Designing a nanobody against a Rhodocyclales acyl-CoA thioesterase

The surface this nanobody covers on an acyl-CoA thioesterase from Rhodocyclales is a patch of beta strands bordered by loops. The strands present valine, alanine and isoleucine alongside polar residues, while the loops contain arginine, serine and proline. Every structure and outcome described here is computed rather than measured.

The target sequence is: MTLLPAVPVEIRELVLPMLANHHGTLFAGQGLQLMAKVAFMAARSLANCEVVMAGASAIDFLSPIPIGHVLTLRGQVVRVGRSSMTVQVTGLSEKAGSPATEVLGGTFEMVAIDADGRPCPIALP

The starting nanobody is: QVQLVESGGGLVQVGGSLRLSCVVSGSDIEDAFMGWYRQAPGKRREMVADITESGFALYAGSVKGRFTISRDNAKKTSYLQMNNVKPEDTGVYYCRLDDDDDYWGQGTQVTVSS

In silico complex, binder last:
């Protein structure tokens, strides 16, 4: 078992009308896609292999995210198996002059694979 | 010493089903990858299915949707459920255990007939 050596990955996204539903808030599917992207980047950065998503759990959309807010998503690898990784993703929404608040999150299971599509053992430094 | 023993091979009709088992002795399998490979006469051994230590399954394109790999760590066993078999599935099936070293079983013959 490896204690947490991993560098978290962050993405910041300005919520523009293209990403929003007709009520002016981020479409939940877009939020999920951004979380998955962060989870992928965090796992790939740690594993130095290509990765695939094996599952997702505890997906929460805690509050609407209006157009004009900045959504910051942070992915942190919190468990490393031989080829598997658990990435916790949190999303914070902020508006100028206000504290950021947690608005979404999820847990993503990632698996390292090699160029032949087979399990890739994760070599940690 | 680590040993892998396959069983469940035999003759099966096209469109039929067969379940292969691989029992491991001499090692815990919890952190290992397990797999099934096959070799037809005159061909190289090819991957059929792999399953990670966390239970994530990977399949060759030719068997997706027809074969299912699973593992039972308490019984130190890997299974390959072969459904809707085709003549192309004929060959010797080998169990693989990968725990930084590669271990292979003796192989079990699967023959698909019309």
């Amino acid at each position: 078992m490896t204690l947490l050596p991993a560098v978290p990955v962050e993405i910041r996204e300005l919520v523009l009308p293209m990403l929003a539903n007709h009520h002016g808030t981020l479409f939940a599917g877009q939020g999920l896609q951004l979380m998955a992207k962060v989870a992928f980047m965090a796992a790939r950065s740690l594993a130095n292999c290509e990765v695939v998503m094996a599952g997702a759990s505890a997906i929460d959309f805690l509050s609407p995210i209006p157009i004009g807010h900045v959504l910051t998503l942070r992915g942190q690898v919190v468990r490393v198996g031989r080829s598997s990784m658990t990435v916790q993703v949190t999303g914070l929404s902020e508006k100028a002059g206000s504290p950021a608040t947690e608005v979404l999150g999820g847990t993503f299971e990632m698996v390292a694979i090699d160029a032949d599509g087979r399990p890739c053992p994760i070599a940690l430094p | 010493q680590v040993q892998l023993v396959e069983s469940g091979g035999g003759l099966v009709q096209v469109g039929g089903s067969l379940r292969l088992s691989c029992v491991v002795s001499g090692s815990d399998i919890e952190d290992a990858f397990m797999g099934w490979y096959r070799q037809a006469p005159g061909k190289r051994r090819e991957m059929v299915a792999d399953i990670t230590e966390s239970g994530f399954a990977l399949y060759a394109g030719s068997v997706k949707g027809r074969f299912t790999i699973s593992r039972d760590n308490a019984k130190k066993t890997s299974y390959l459920q072969m459904n809707n078999v085709k003549p192309e599935d004929t060959g010797v099936y080998y169990c693989r255990l990968d725990d930084d070293d590669d271990y292979w079983g003796q192989g079990t013959q699967v023959t698909v007939s019309s």

Residues are numbered sequentially along each chain, without an antibody numbering scheme. Mutations are always in the binder. Each mutant is made from the running best, initially the starting nanobody, and replaces it only by ranking better.

What happens with Asp50 to Ser and Asp99 to Tyr, when Asp50 rests against target Pro119 and Asp99 only grazes target Arg82? The mutant ranks far worse. The model cannot place it reliably, so there are no new contacts to show which mutation is responsible.

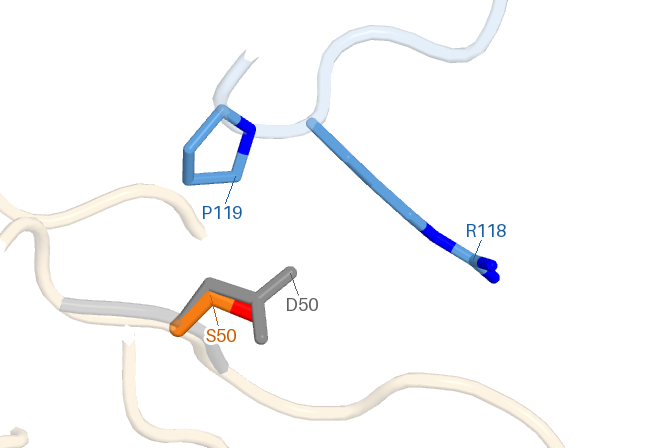
Asp50 to Ser is overlaid on the earlier pose, with the old side chain gray, the new one orange, and target Arg118 and Pro119 blue. Dashes in these pictures mark polar contacts in a single prediction; only those that persist from model to model count as bonds in the text.

Binder Asp31, like Asp99, just brushes target Arg82, so what follows from Asp31 to Tyr with Asp99 to Gly? Predicted affinity is about the same, and neither mutation is kept. Tyr31 makes a backbone hydrogen bond to that arginine, but binder Asp100 loses its salt bridge to it. The gain and loss may cancel.

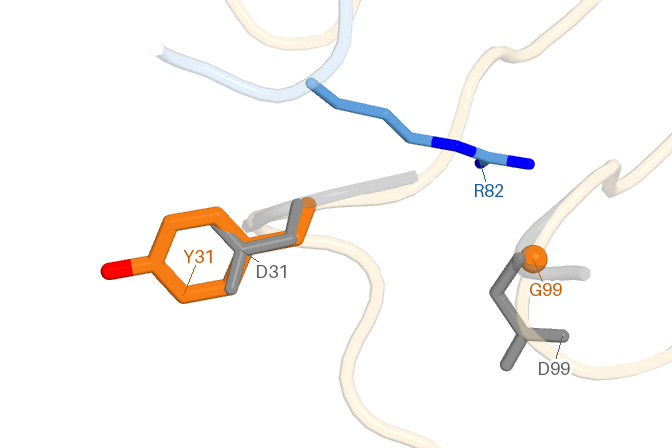
Asp31 to Tyr and Asp99 to Gly appear beside target Arg82.

In CDR1, the first binding loop, Phe33 lies against target Arg82, Ser83, Pro119 and Pro121. How does Phe33 to Val fare? It is computed to be strongly unfavorable. Valine keeps only Arg82 and Pro119, and binder Glu53 loses its hydrogen bond to target Ser83. This short, branched side chain probably cannot span the gap between the target loops.

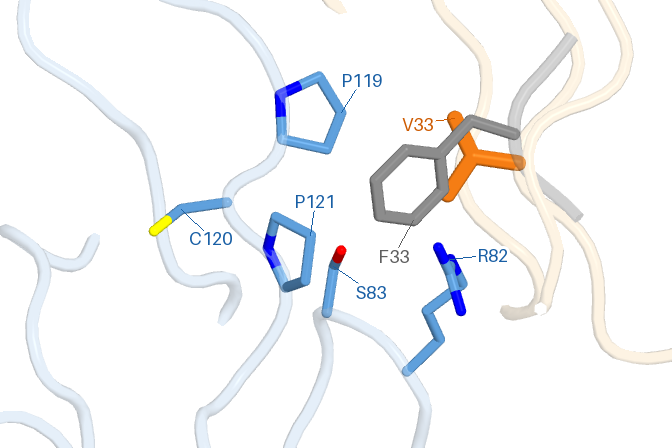
Phe33 to Val is shown with target Arg82, Ser83, Pro119, Cys120 and Pro121.

What about Phe33 to Glu, which puts an acid where the ring meets that arginine and those prolines? By the model, this mutant is much less likely to bind. No dependable pose emerges, but a charged group plausibly pays too much for shedding water against nonpolar proline rings.

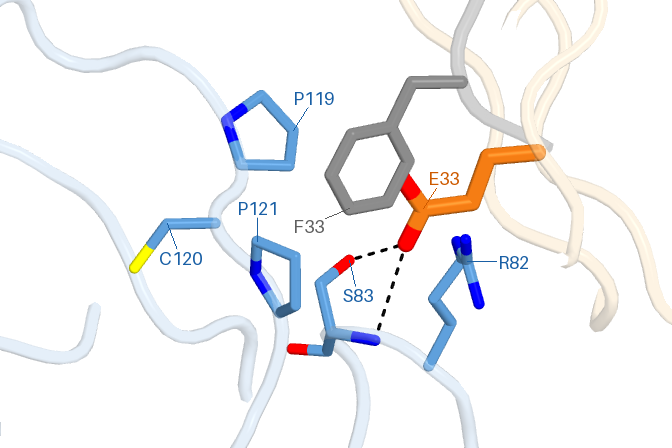
Phe33 to Glu is shown with target Arg82, Ser83 and Pro119 through Pro121.

In CDR2, Phe56 covers target Val52, Ala54 and Val111 on the strands. What does Phe56 to Ser do? Predicted affinity is far lower. Serine only skims target Ala54, Glu109 and Val111. A new hydrogen bond from binder Ser54 to target Ser84 apparently cannot make up for uncovering this hydrophobic patch.

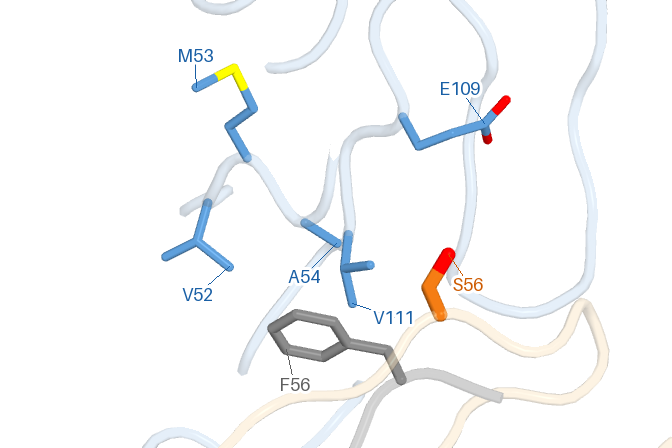
Phe56 to Ser appears with target Val52, Ala54, Glu109 and Val111.

Nearby, binder Ser54 hardly reaches target Ser84, while Leu58 sits against target Ile113, Arg118 and Pro119. What comes of Ser54 to Phe with Leu58 to Phe? The mutant ranks better and becomes the running best, carrying both mutations forward. Phe54 lies across target Arg79, Gly81, Ser84 and Met85, and Phe58 meets target Val52, Val111 and Pro119. Binder Thr52 also gains a hydrogen bond to target Ser84. The broad rings probably bury more of the strand surface, though this mutant cannot divide the credit between them.

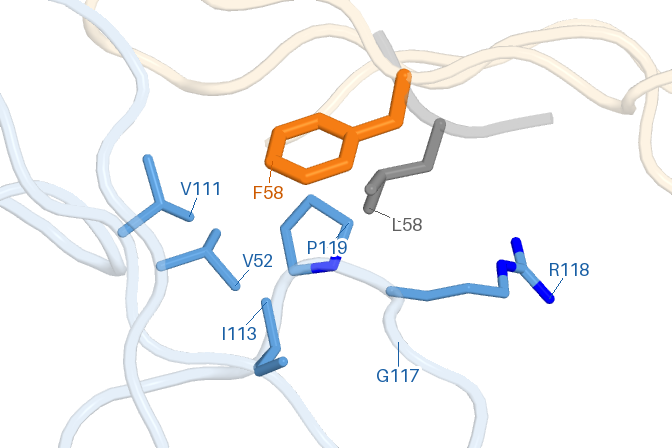
Leu58 to Phe is shown among target Val52, Val111, Ile113, Arg118 and Pro119.

Besides bonding to target Ser84, binder Thr52 touches target Val111 and Pro119. How does the model judge Thr52 to Ile? The mutation is computed to be unfavorable. Isoleucine keeps the nonpolar contacts but has no hydroxyl for the hydrogen bond, and binder Glu53 and Phe54 lose touch with target Gly81. Threonine seems to suit this border between polar and nonpolar surface.

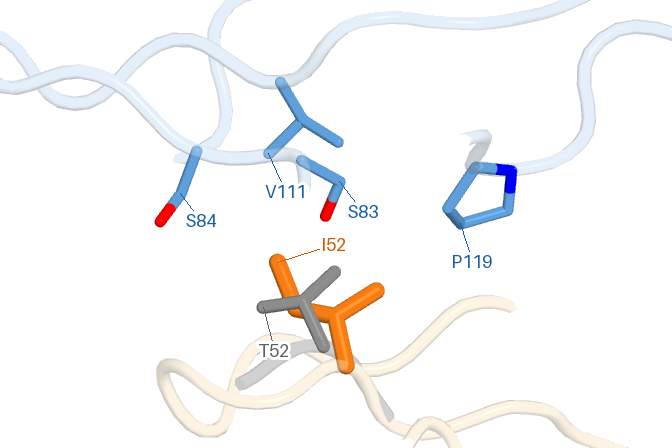
Thr52 to Ile appears with target Ser83, Ser84, Val111 and Pro119.

At the edge of the interface, binder Asp31 grazes target Met1 and Arg82, and Asp99 grazes the same arginine. What is the effect of Asp31 to Trp with Asp99 to Gln? Predicted affinity is lower. Trp31 settles against target Gly81 and Arg82, and Gln99 makes a backbone hydrogen bond to Arg82. However, binder Thr52 loses target Ser84 and Val111, and binder Asp50 loses target Pro119, suggesting that gains at the rim come at the expense of the center.

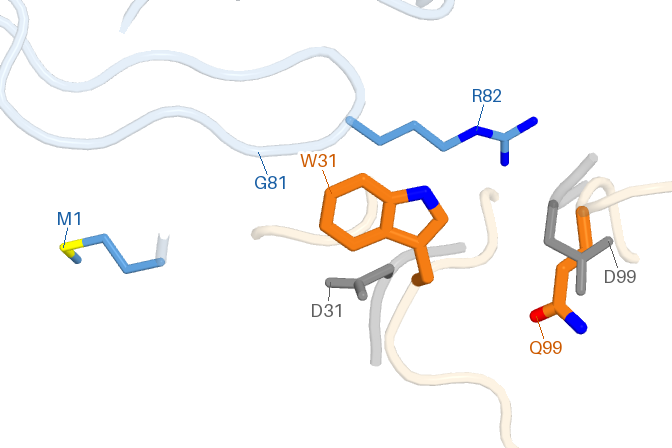
Asp31 to Trp and Asp99 to Gln are shown with target Met1, Gly81 and Arg82.

And if that lightly engaged CDR1 residue changes alone, Asp31 to Pro? The mutant ranks far worse, and its placement is uncertain. The faint original contacts do not explain this; proline may distort the loop by restricting its backbone.

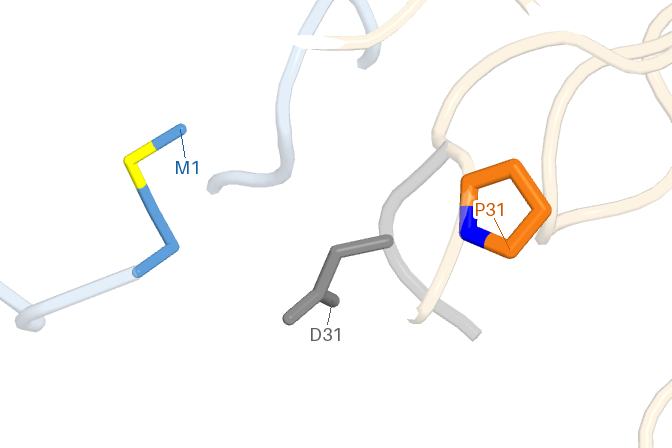
Asp31 to Pro is overlaid on the earlier pose near target Met1.

Binder Asp50 now forms a salt bridge with target Arg118 and touches Pro119, while Glu53 hydrogen bonds to the target backbone from Arg82 to Ser84 and to the Ser83 side chain. Where do Asp50 to Tyr and Glu53 to Asn lead? The model finds binding much less likely and offers no trustworthy pose. Tyrosine cannot form the salt bridge, and the shorter, neutral asparagine may miss the loop backbone. Either could account for the drop.

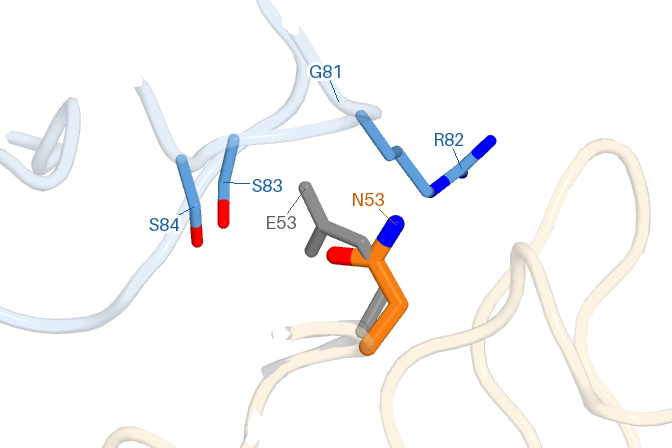
Glu53 to Asn is overlaid on the earlier pose beside target Gly81 through Ser84.

With Phe54 on the target's Arg79 to Met85 stretch and Phe58 on target Val52, Val111 and Pro119, how do Phe54 to Gln and Phe58 to Val fare? Together they are computed to be highly unfavorable. No reliable complex is predicted, perhaps because removing both rings leaves too little nonpolar surface to hold CDR2 in place.

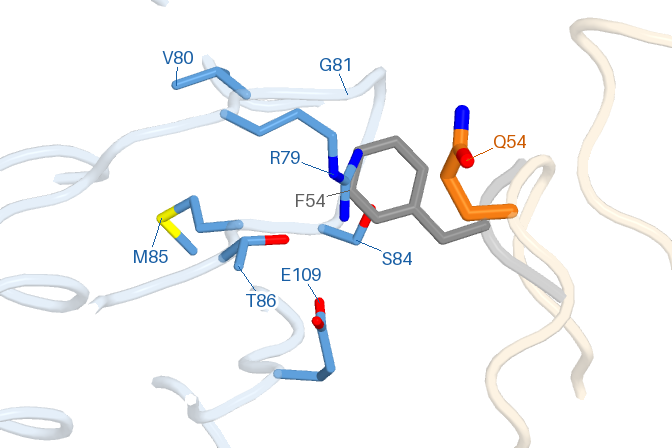
Phe54 to Gln appears with target Arg79, Gly81, Ser84 and Met85.

Suppose Phe54 to Tyr adds a hydroxyl on that same stretch, while Phe56 to Val shrinks the residue now touching target Ala54, Glu109 and Val111. What then? The mutant ranks worse. Tyr54 reaches target Glu109 but gives up Gly81 and Met85, Val56 retains target Ala54 and Val111, and binder Thr52 loses its hydrogen bond. CDR2 probably fits less closely, through either mutation or both.

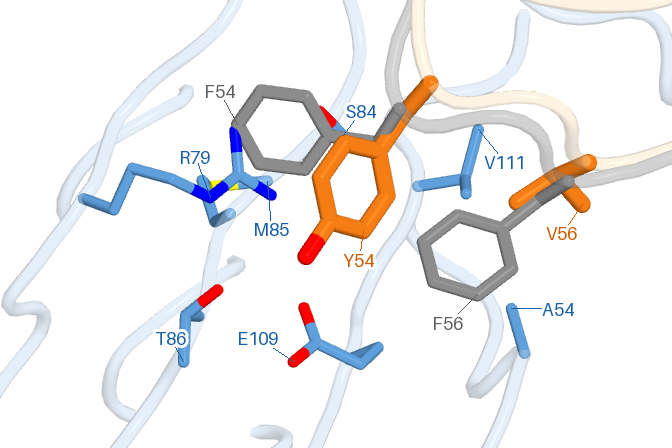
Phe54 to Tyr and Phe56 to Val are shown with target Ala54, Arg79, Ser84, Glu109 and Val111.

Binder Ala57 has no steady contact with the target. What if Ala57 to Pro accompanies Phe54 to Ser, which takes the ring off target Arg79, Gly81, Ser84 and Met85? Predicted affinity falls. Ser54 merely brushes target Ser84, and binder Thr52 again loses target Ser84 and Val111. The missing ring is a likely cause, although the proline's effect cannot be separated from it.

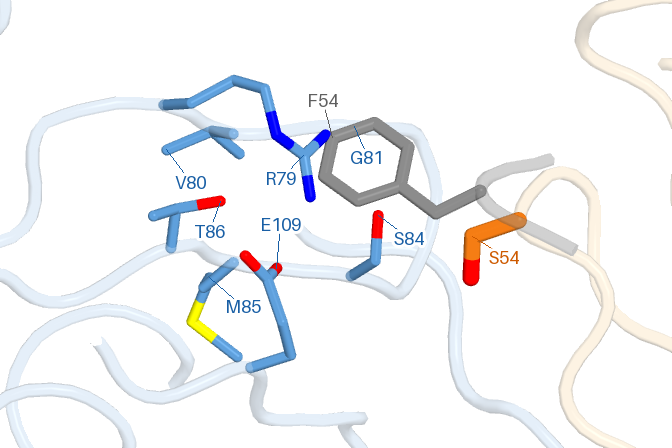
Phe54 to Ser appears with target Arg79, Gly81, Ser84 and Met85.

How about Asp31 to Ser, at the fringe by target Met1 and Arg82, together with Phe58 to Tyr, over target Val52, Val111 and Pro119? This pair ranks far worse and yields no convincing pose. A hydroxyl may be poorly tolerated among those nonpolar target residues, but the CDR1 mutation could also contribute.

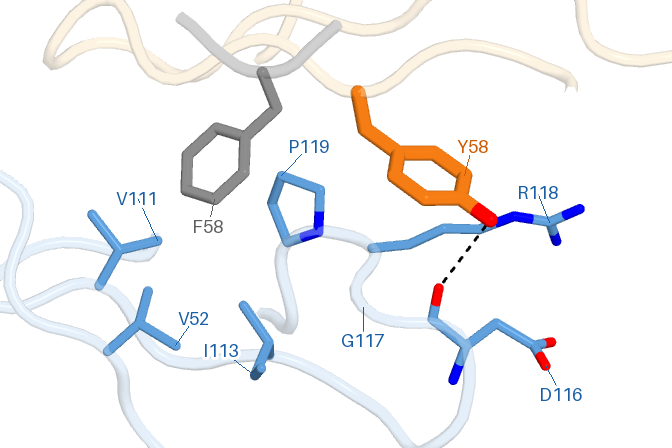
Phe58 to Tyr is shown among target Val52, Val111, Ile113 and Pro119.

Thr52 to Val swaps the hydroxyl that bonds to target Ser84 for a methyl, and Phe54 to Gln replaces the ring on target Arg79, Gly81, Ser84 and Met85. What is their joint effect? Binding is much less likely, by the model. Binder Val52 still meets target Val111 and Pro119, but Gln54 keeps only Arg79, and binder Phe56 loses target Val111. Giving up both the hydrogen bond and the ring probably loosens CDR2.

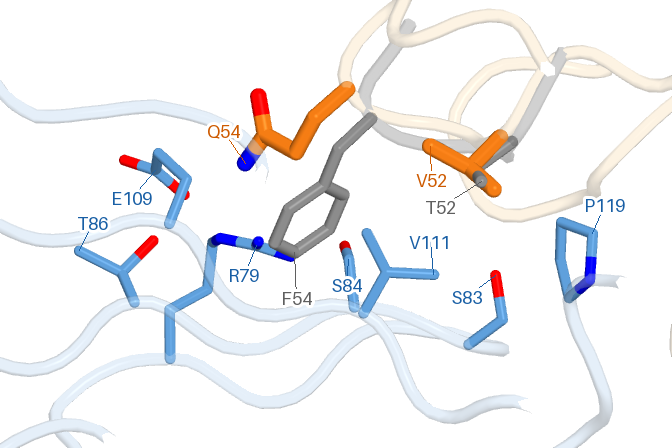
Thr52 to Val and Phe54 to Gln appear with target Arg79, Ser84, Val111 and Pro119.

Binder Phe33 now touches target Arg82, Ser83 and Pro119 through Pro121, and Phe56 touches target Ala54, Glu109 and Val111. What results from Phe33 to Tyr with Phe56 to Arg? Predicted affinity is far lower, and the model settles on no clear arrangement. The hydroxyl may crowd the target loops, or arginine may suit the largely nonpolar strand patch poorly despite the nearby glutamate.

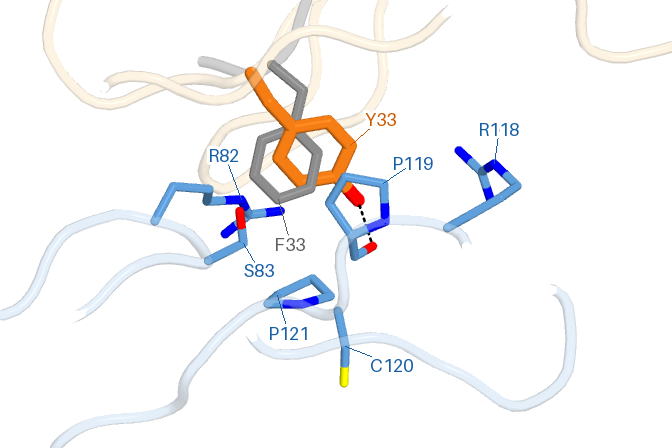
Phe33 to Tyr is shown with target Arg82, Ser83 and Arg118 through Pro121.

What happens when Phe33 to Leu, between those same target loops, is paired with Asp100 to His, at a CDR3 residue that forms a salt bridge with target Arg82? The mutant ranks about level with the running best and is not kept. Leu33 touches only target Pro119, while His100 lies against Arg82 and hydrogen bonds to it. The mutations could each matter little, or their effects could offset one another.

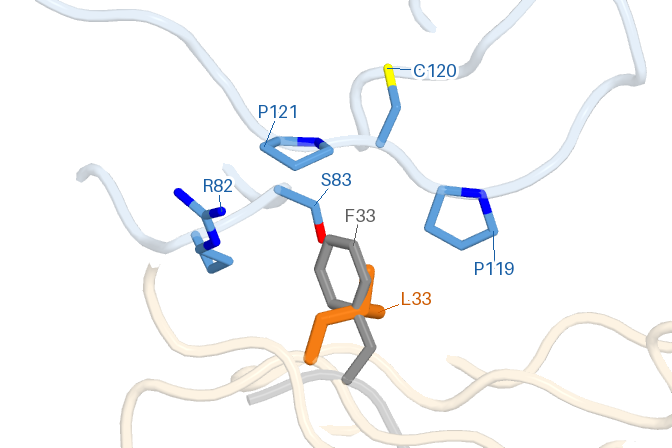
Phe33 to Leu appears with target Arg82, Ser83 and Pro119 through Pro121.

How does Phe54 to Thr fare alone, replacing the ring on target Arg79, Gly81, Ser84 and Met85? It is computed to be strongly unfavorable. Threonine scarcely reaches target Ser84, binder Thr52 loses target Ser84 and Val111, and binder Glu53 loses target Gly81. This mutant isolates position 54 and suggests that its ring both covers the target and steadies its neighbors.

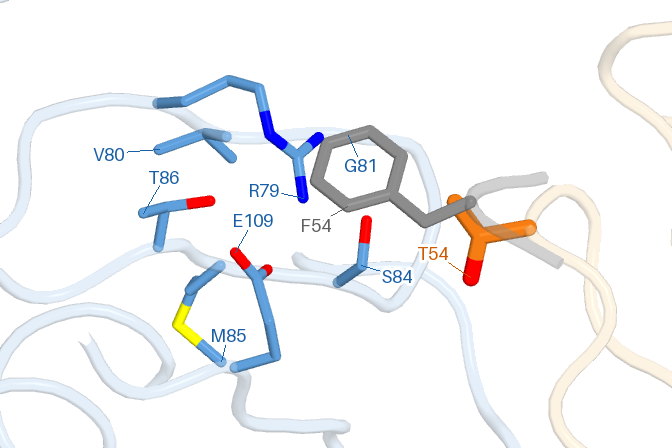
Phe54 to Thr is shown with target Arg79, Gly81, Ser84 and Met85.

And what of Phe33 to Leu by itself, where the ring touches target Arg82, Ser83, Pro119, Cys120 and Pro121? Predicted affinity is higher, and this mutant becomes the running best. Leu33 keeps all those contacts except Arg82, so contacts alone do not explain the gain. Being longer than valine and more flexible than phenylalanine, leucine may fit the gap more comfortably. The comparison also suggests that Asp100 to His cancels this benefit in the earlier pair.

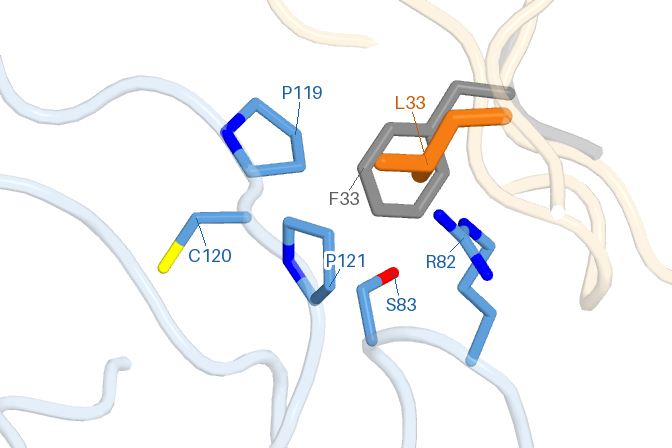
Phe33 to Leu is shown among target Arg82, Ser83, Pro119, Cys120 and Pro121.

The best design overall carries Phe33 to Leu, Ser54 to Phe and Leu58 to Phe. It ranks better than the starting nanobody, and its interface is predicted with moderate confidence.

Its sequence is: QVQLVESGGGLVQVGGSLRLSCVVSGSDIEDALMGWYRQAPGKRREMVADITEFGFAFYAGSVKGRFTISRDNAKKTSYLQMNNVKPEDTGVYYCRLDDDDDYWGQGTQVTVSS

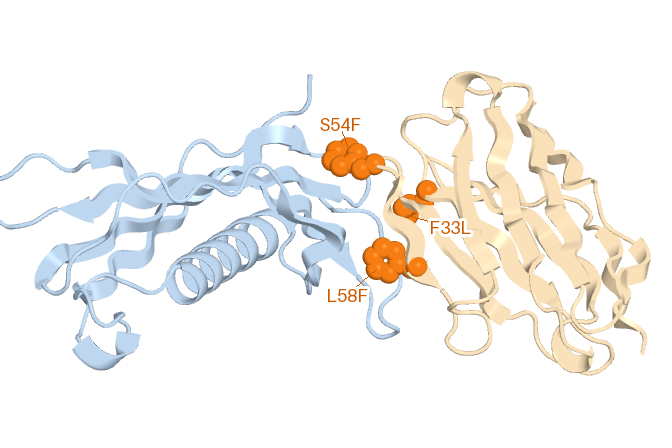
The whole final complex shows the target in pale blue and the binder in pale orange, with side chains that differ from the start as orange spheres.

Against this target, the predictions favor a CDR2 that covers the strands with nonpolar rings: Phe54 by target Arg79 and Met85, Phe56 over target Ala54 and Val111, and Phe58 by target Val52 and Pro119. Single mutations support the rings at binder positions 54 and 56, whereas position 58 changes only in pairs. At binder position 33, they favor a hydrophobic side chain long enough to reach both target loops, with leucine ahead of phenylalanine.

The favored design also keeps polar partners for the target's polar groups. Binder Thr52 offers a hydroxyl to target Ser84, binder Glu53 holds the target backbone from Arg82 to Ser84, and binder Asp50 and Asp98 pair with target Arg118 and Arg82, respectively, though none of these acids is tested alone. The predictions argue against small polar residues at binder positions 54 and 56, valine or glutamate at 33, loss of the hydroxyl at 52, proline at 31, and added contacts at the rim that disturb the center.